Fitting a nanobody to a halobacterial output domain

The surface covered by the nanobody was built mainly from one helix of the target, together with neighboring loops and parts of other helices. The target was a halobacterial output domain-containing protein from Haloarcula. All structures and effects on binding were computed, and none was tested experimentally.

Target sequence: MHIHSDESDEVDAERRYNRVLSAIYQQTSPMQRPGVTLETVCLTLVAHGSFERTGVKASLQAALDNDDAIAYKDEDGQLRFALLTDDSVDRLVAEYPEVADHDTIREYREDP

Starting nanobody, numbered sequentially along the chain: EVQLVESGGGLVQAGGSLRLSCVASGITNGLLGMAWYRQPPGNERDWVATIILRRINYADSVKGRFTVSRDNAKNTLYLQMNSLEPEDTATYYCWDGFRRIWGQGTLVTVSS

Predicted complex (target, then binder):
Amino acid sequence: MHIHSDESDEVDAERRYNRVLSAIYQQTSPMQRPGVTLETVCLTLVAHGSFERTGVKASLQAALDNDDAIAYKDEDGQLRFALLTDDSVDRLVAEYPEVADHDTIREYREDP
Amino acid sequence: EVQLVESGGGLVQAGGSLRLSCVASGITNGLLGMAWYRQPPGNERDWVATIILRRINYADSVKGRFTVSRDNAKNTLYLQMNSLEPEDTATYYCWDGFRRIWGQGTLVTVSS
């Protein structure tokens, strides 16, 4: 990632975006369902961090729009956000068959 | 606790090639947000390349000559450096942007 220093808000948004991806990555258990809830991300970045909930949500939405992450509902109906990696896609398809039909998952599996 | 150890640096003549490795120790869930930086003697640390999830970006000065790759099974990040020039002389560092940790660096010297 190129570093540019022209605008403090752009630097903060880029840093927040990377921190959101990092939070999903670090808080995802390898032995349980892939991904984390919005509350888990906010606990790390809002409650114990320096970001605001609205910014965290915006960065999370941007990650979905960029296909860096995917949203799905777990067996309890909770919305979770997983990074698009070989591991998370394999686990999602194995545990949540309806996720395999999601356009983002199909595209990932065709061009991993 | 994760630690990064670079290797593969050395003395090489201009026009030559070198492959750097960055091995992560400890328990990781993949090396998903990584970068290479370099610090020429007496100068500041410069960005070289970034690999975040599936996206790879290079500094203009190395585009077409350097290639980043990752082997998550071996917890290793690679930098293949071809067509080396004396201006590539630097200590090369890997950076884990998700964990915010640096490696110790490996020195590359390119002679005329």

All three binding loops took part at the start. In CDR1, N29, G30 and L32 gathered around target Y25. In CDR2, L53 and R55 met target D68, while R54 lay against target Y108 and formed a salt bridge with D111. In CDR3, F98 covered target L21, S22 and Y25, and R99 hydrogen-bonded to Y25. Each step edited the best design so far, called the parent.

In step 1, with I52L+G97L+R99K, predicted binding was better. Binder I52 had only grazed target N18 and L21, whereas leucine settled against L21. Binder G97 had no steady contact, and its replacement reached target N18. The nanobody's R54 also gained a hydrogen bond to the backbone of target Y108. These gains plausibly outweighed the loss of R99's contacts with target Y25. This variant became the parent.

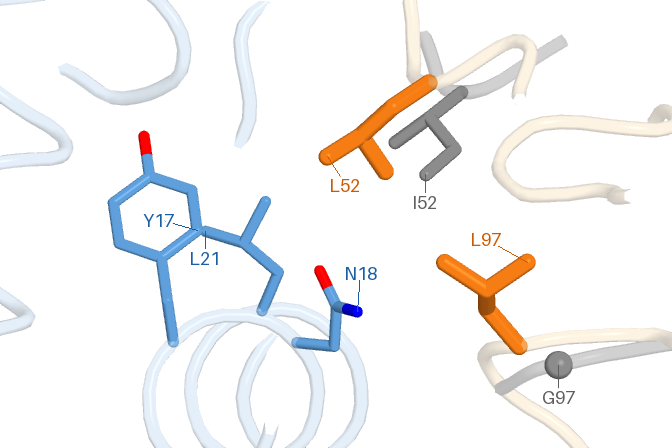
I52L and G97L beside target Y17, N18 and L21, with old side chains in gray, new ones in orange and target residues in blue. Each close-up shows one of several predicted models, with close polar atoms joined by dashes; only those that persist from model to model count as bonds in the text.

In step 2, the model said L32V+F98S+K99L greatly weakened the interface. Binder V32 still met target Y25 and T85, and position 99 remained unengaged. Serine at 98 kept target Y25 but lost L21 and S22, and the nanobody shifted, parting its N29 from Y25. A small polar side chain probably could not fill the space left by the ring.

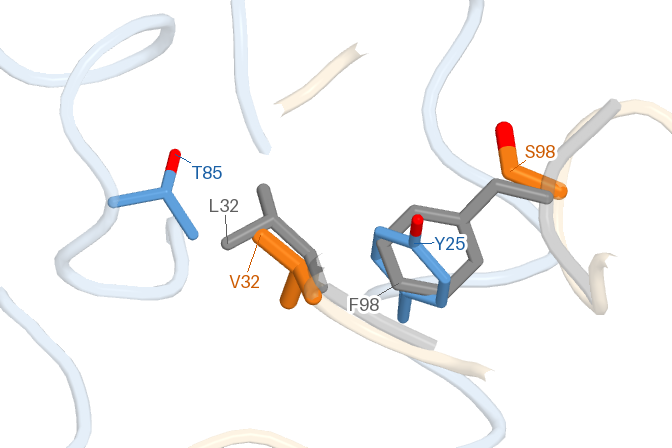
F98S and L32V near target Y25 and T85, with the old binder laid onto the new pose.

Step 3 brought up L53I+F98Y, predicted to be far looser than the parent. Binder L53 had rested on target D68, and F98 on the helix, but the variant could not be placed reliably. Moving a branch point and adding a hydroxyl look like mild changes, yet either might disturb a close fit.

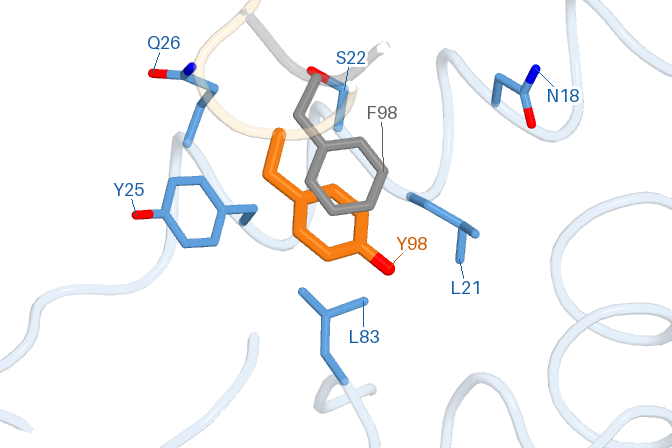
F98Y among target L21, S22, Y25 and L83.

With R55I+F98L in step 4, binding was expected to be much poorer. Isoleucine could not reproduce the salt bridge from binder R55 to target D68, and leucine offered the helix less surface than phenylalanine. No dependable complex emerged to show which change mattered.

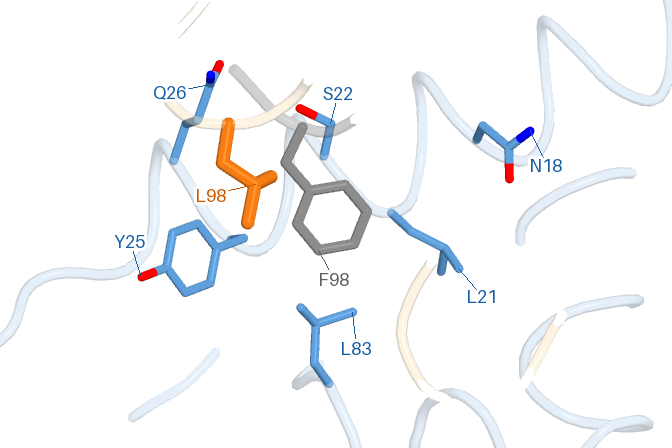
F98L beside target L21, S22, Y25 and Q26.

In step 5, modeling indicated that F98S+R100N sharply weakened the interface. Binder R100 had lain against target R19, so asparagine removed a pairing of like charges. Any relief was apparently too small to offset losing the large hydrophobic group at 98, although the variant had no clear placement to inspect.

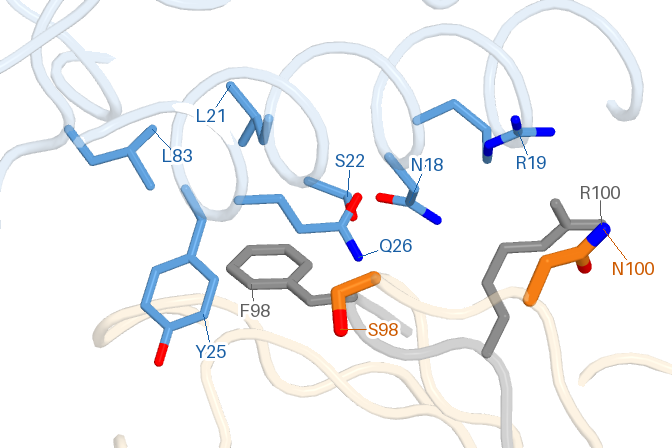
F98S and R100N with target R19, L21, S22 and Y25.

Step 6 put forward L53H+F98L, computed to be much looser than the parent. A polar ring replaced the leucine against target D68, while the side chain over target L21 and Y25 shrank. The binding geometry was uncertain, and the two effects could not be separated.

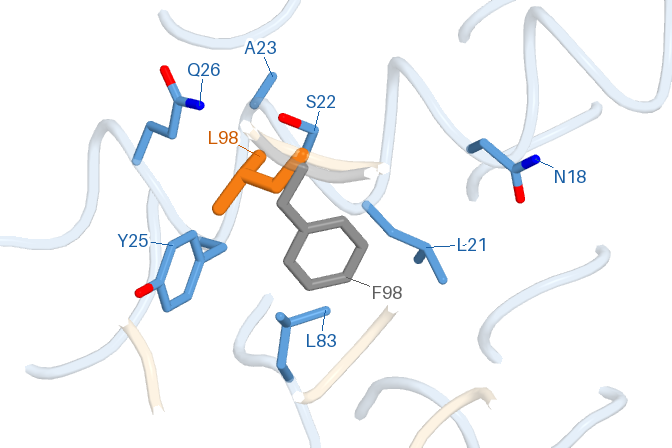
F98L near target L21, S22 and Y25, with the variant laid onto the earlier design's pose.

When L32I+L97V was made in step 7, predicted binding was poorer. Binder I32 kept target Y25 but lost T85, while V97 still touched target N18. Both new side chains branch close to the backbone, and the lost contact suggested that leucine's shape better spanned Y25 and T85.

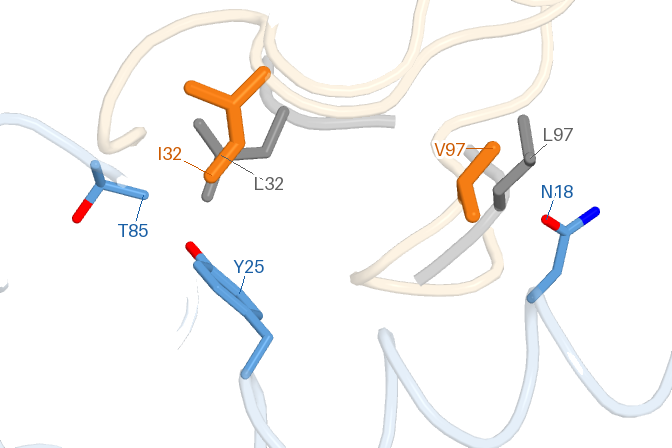
L32I and L97V with target N18, Y25 and T85.

In step 8, the model said F98M+K99H left the interface about as strong as before. Methionine lay against target L21, Y25 and L83, with backbone hydrogen bonds to S22 and Q26. Binder H99 gained packing and a hydrogen bond at target Y25 as binder N29 lost its own. Position 98 evidently did not require an aromatic ring in this setting. The parent from step 1 was retained.

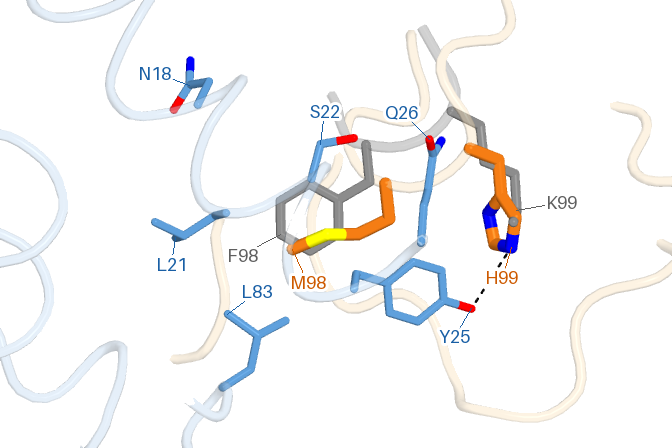
F98M and K99H among target L21, S22, Y25, Q26 and L83.

Step 9 brought up R55H+F98L, predicted to be tighter than the parent. Histidine exchanged the salt bridge with target D68 for a hydrogen bond, and also rested on target N66 and bonded to its backbone. Binder L98 covered target L21 and Y25, with backbone hydrogen bonds to S22 and Q26, and binder K99 now engaged Y25.

This variant differed from that of step 4 only at position 55, so histidine was clearly preferred there to isoleucine, probably because this polar patch needed a hydrogen-bonding partner. Both edits were carried forward.

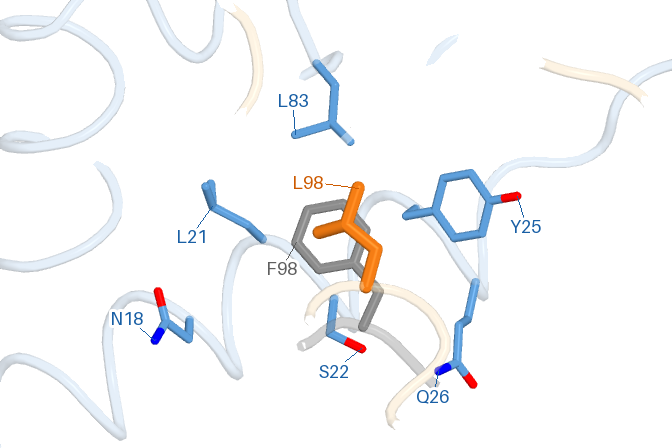
F98L against target L21, S22, Y25 and Q26.

With N29S+L53F+R54F in step 10, binding was expected to be far poorer. Binder N29 had only brushed target Y25, but L53 had met target D68, and R54 had lain on Y108 and bonded to the backbone of D111. No reliable arrangement was found. Adjacent phenylalanines may have been too bulky and nonpolar for this acidic region.

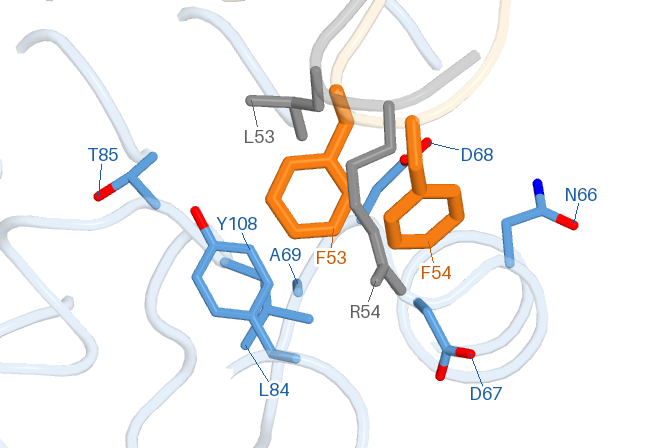
L53F and R54F near target D68, L84, T85 and Y108, with the variant laid onto the earlier design's pose.

In step 11, modeling indicated that N57K+R100L strengthened the interface. Binder N57 had lacked a steady partner, whereas lysine formed a salt bridge with target E14. Leucine at 100 only skimmed target R19, S22 and Q26, but it removed the positive charge beside R19. Both edits plausibly improved the match of charges, and both entered the parent.

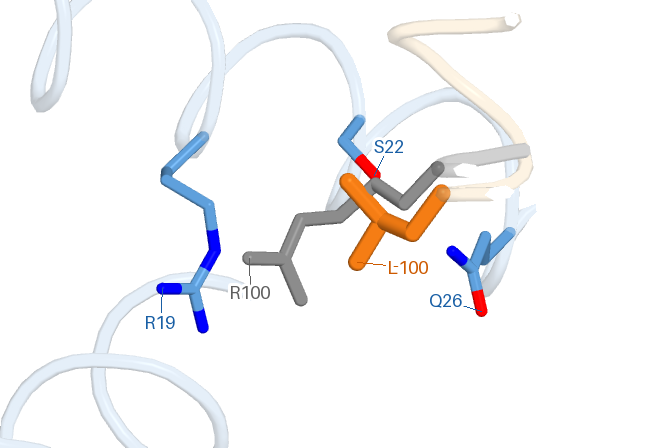
R100L beside target R19, S22 and Q26.

Step 12 put forward L32E+L53F+R54I, computed to be far looser than the parent. The variant had no trustworthy placement. Glutamate brought a charge where leucine had fitted against target Y25 and T85, and phenylalanine added bulk near D68. Isoleucine lacked arginine's hydrogen-bond donors for the backbone of target Y108 and D111. Any of these could have contributed.

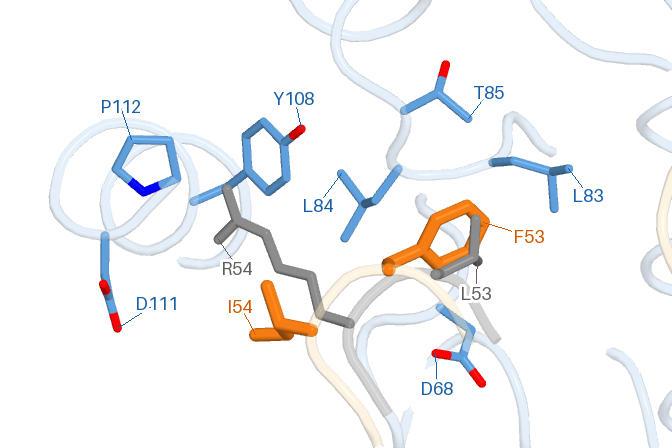
L53F and R54I with target D68, T85, Y108 and D111.

When L52A+R54P was made in step 13, predicted binding was much poorer. The model did not settle on a complex. Alanine was probably too short to replace binder L52 against target L21. Proline could not supply R54's hydrogen bonds to target Y108 and D111, and its constrained backbone may also have distorted CDR2.

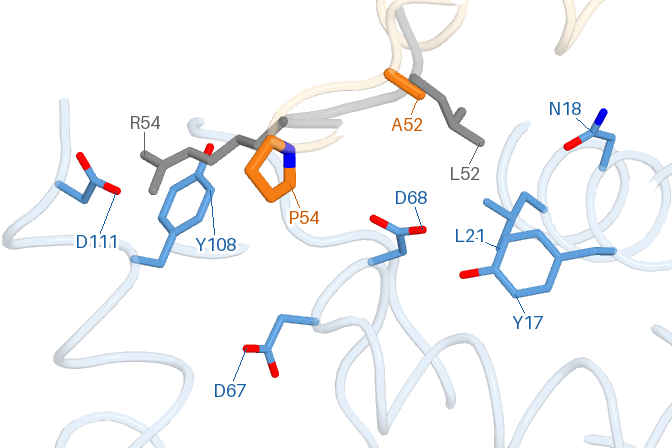
R54P and L52A near target L21, Y108 and D111, with the variant laid onto the earlier design's pose.

In step 14, the model said L53K+K99Y greatly weakened the interface. Lysine might seem a natural partner for target D68, where binder L53 had rested, but no credible geometry emerged to support a salt bridge. Leucine's fit may have mattered more than charge, although replacing binder K99 also put its hydrogen bond to target Y25 at risk.

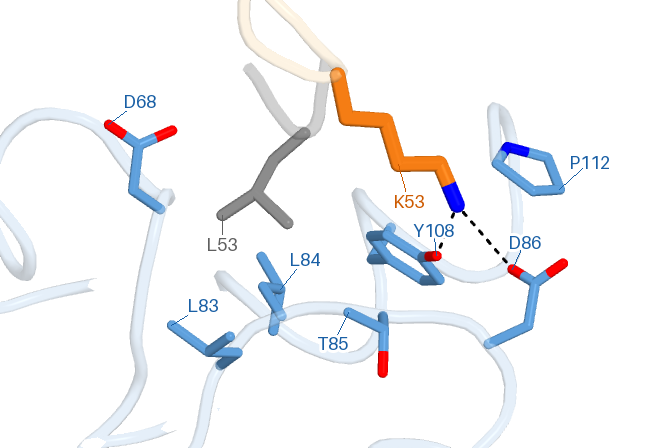
L53K among target D68, L83, T85 and D86.

Step 15 brought up N29R+R54Y, predicted to be much looser than the parent. Binder R29 gained packing and a hydrogen bond at target Y25 and a salt bridge with D87, but also approached the positive target R91. Binder Y54 still lay on and bonded to target Y108, but lost the bond to D111. That loss or the repulsion may have been costly, though the contacts alone did not explain so large a drop.

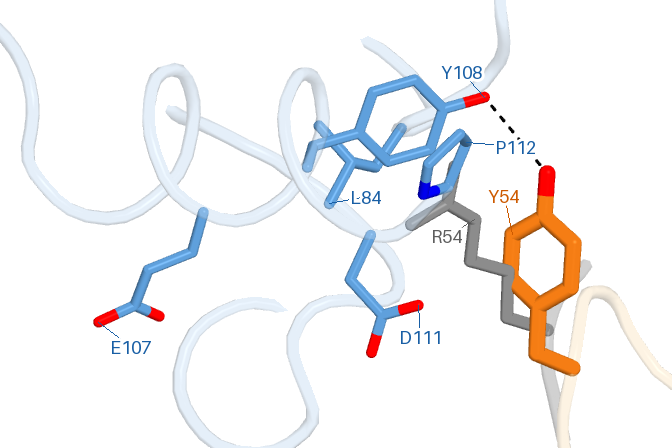
R54Y beside target L84, Y108 and D111.

With T28Y+N29A+G30N in step 16, binding was expected to be better. In the parent, binder T28 and G30 had no steady contacts, and N29 only grazed target Y25. Afterward N30 hydrogen-bonded to Y25, Y28 touched it lightly, and A29 was unengaged. The new bond was the likeliest benefit, but no variant isolated it. All three edits were kept.

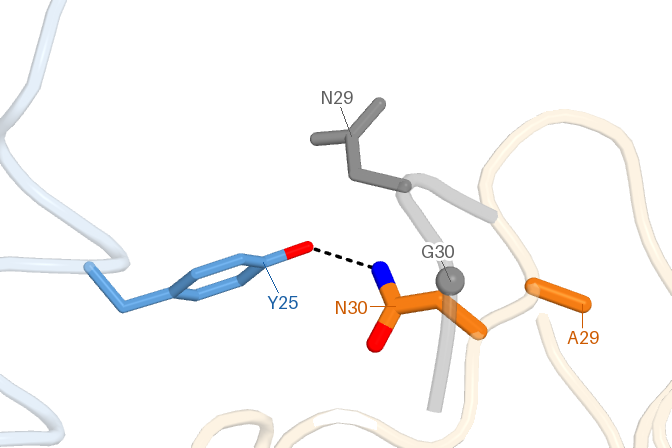
G30N and N29A next to target Y25.

In step 17, modeling indicated that Y28E+L52Y+L98A severely weakened the interface. Binder E28 only brushed target Q26, and Y52 met Y17 as well as L21. The nanobody moved, leaving A98 on target N18 and R19 instead of L21, S22 and Y25, and its N30 and K99 lost their hydrogen bonds to Y25. More bulk at 52 and less at 98 may have unseated it.

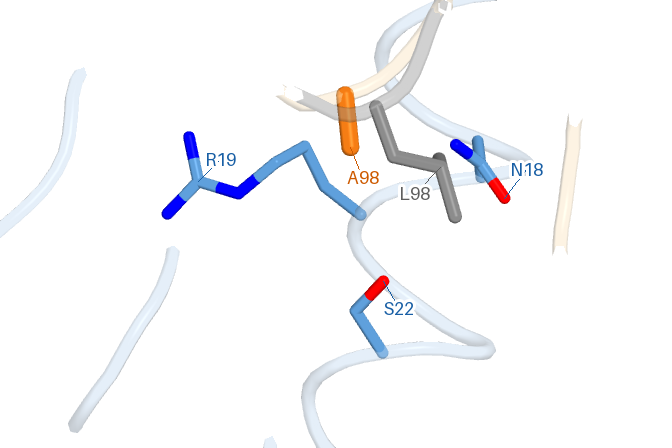
L98A near target N18, R19 and S22, with the old binder laid onto the new pose.

Step 18 put forward L32Y+L53R, computed to be far looser than the parent. The nanobody shifted, and its R53, instead of pairing with target D68, took over the contacts with Y108 and D111 that binder R54 had made. Binder Y32 kept target T85 but lost Y25, as did binder N30. New contacts between the framework and target E14 apparently did not compensate.

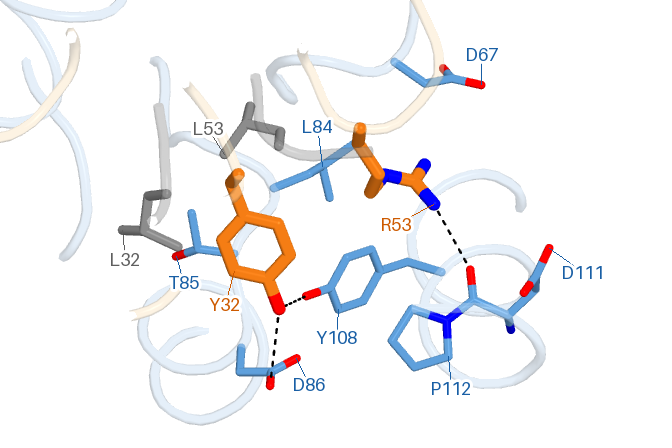
L53R and L32Y with target T85, Y108 and D111.

The best design was the one from step 16, predicted to bind far better than the start, with a confidently modeled interface. It carried T28Y+N29A+G30N+I52L+R55H+N57K+G97L+F98L+R99K+R100L.

Final sequence: EVQLVESGGGLVQAGGSLRLSCVASGIYANLLGMAWYRQPPGNERDWVATILLRHIKYADSVKGRFTVSRDNAKNTLYLQMNSLEPEDTATYYCWDLLKLIWGQGTLVTVSS

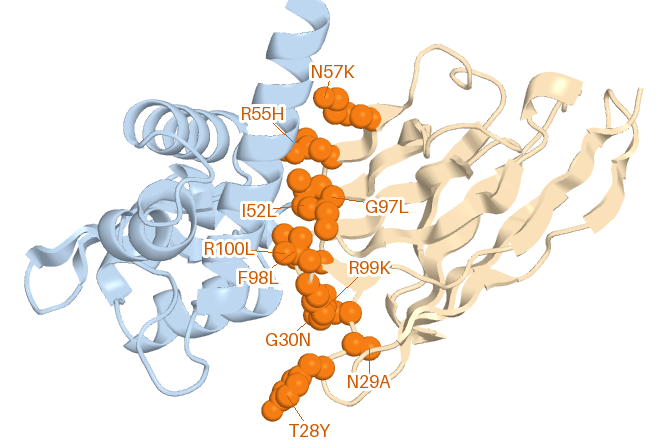
The whole final complex, with the target in pale blue, the binder in pale orange and side chains that differ from the start as orange spheres.

Overall, the predictions favored a hydrophobic center on the target helix, with polar partners around it. Binder position 98 called for a sizable nonpolar side chain over target L21, S22 and Y25, with leucine, phenylalanine and methionine all accommodated. Alongside it, binder L52 met target L21, L97 met N18, and L32 spanned Y25 and T85. The favored polar arrangement had binder N30 and K99 bonding to target Y25, H55 to D68 and K57 to E14, with an uncharged residue at 100 beside target R19.

The predictions also favored keeping binder L53 against target D68 and binder R54 against target Y108 and D111. Every variant that replaced L32, L53 or R54 fared worse, although each carried other edits too. With the same caution, the changes to avoid were serine or alanine at 98, a much smaller or larger residue at 52, and a positive charge at 53, however inviting the nearby acid looked. The cleanest comparison was at 55, where the predictions strongly preferred a hydrogen-bonding histidine to a nonpolar isoleucine.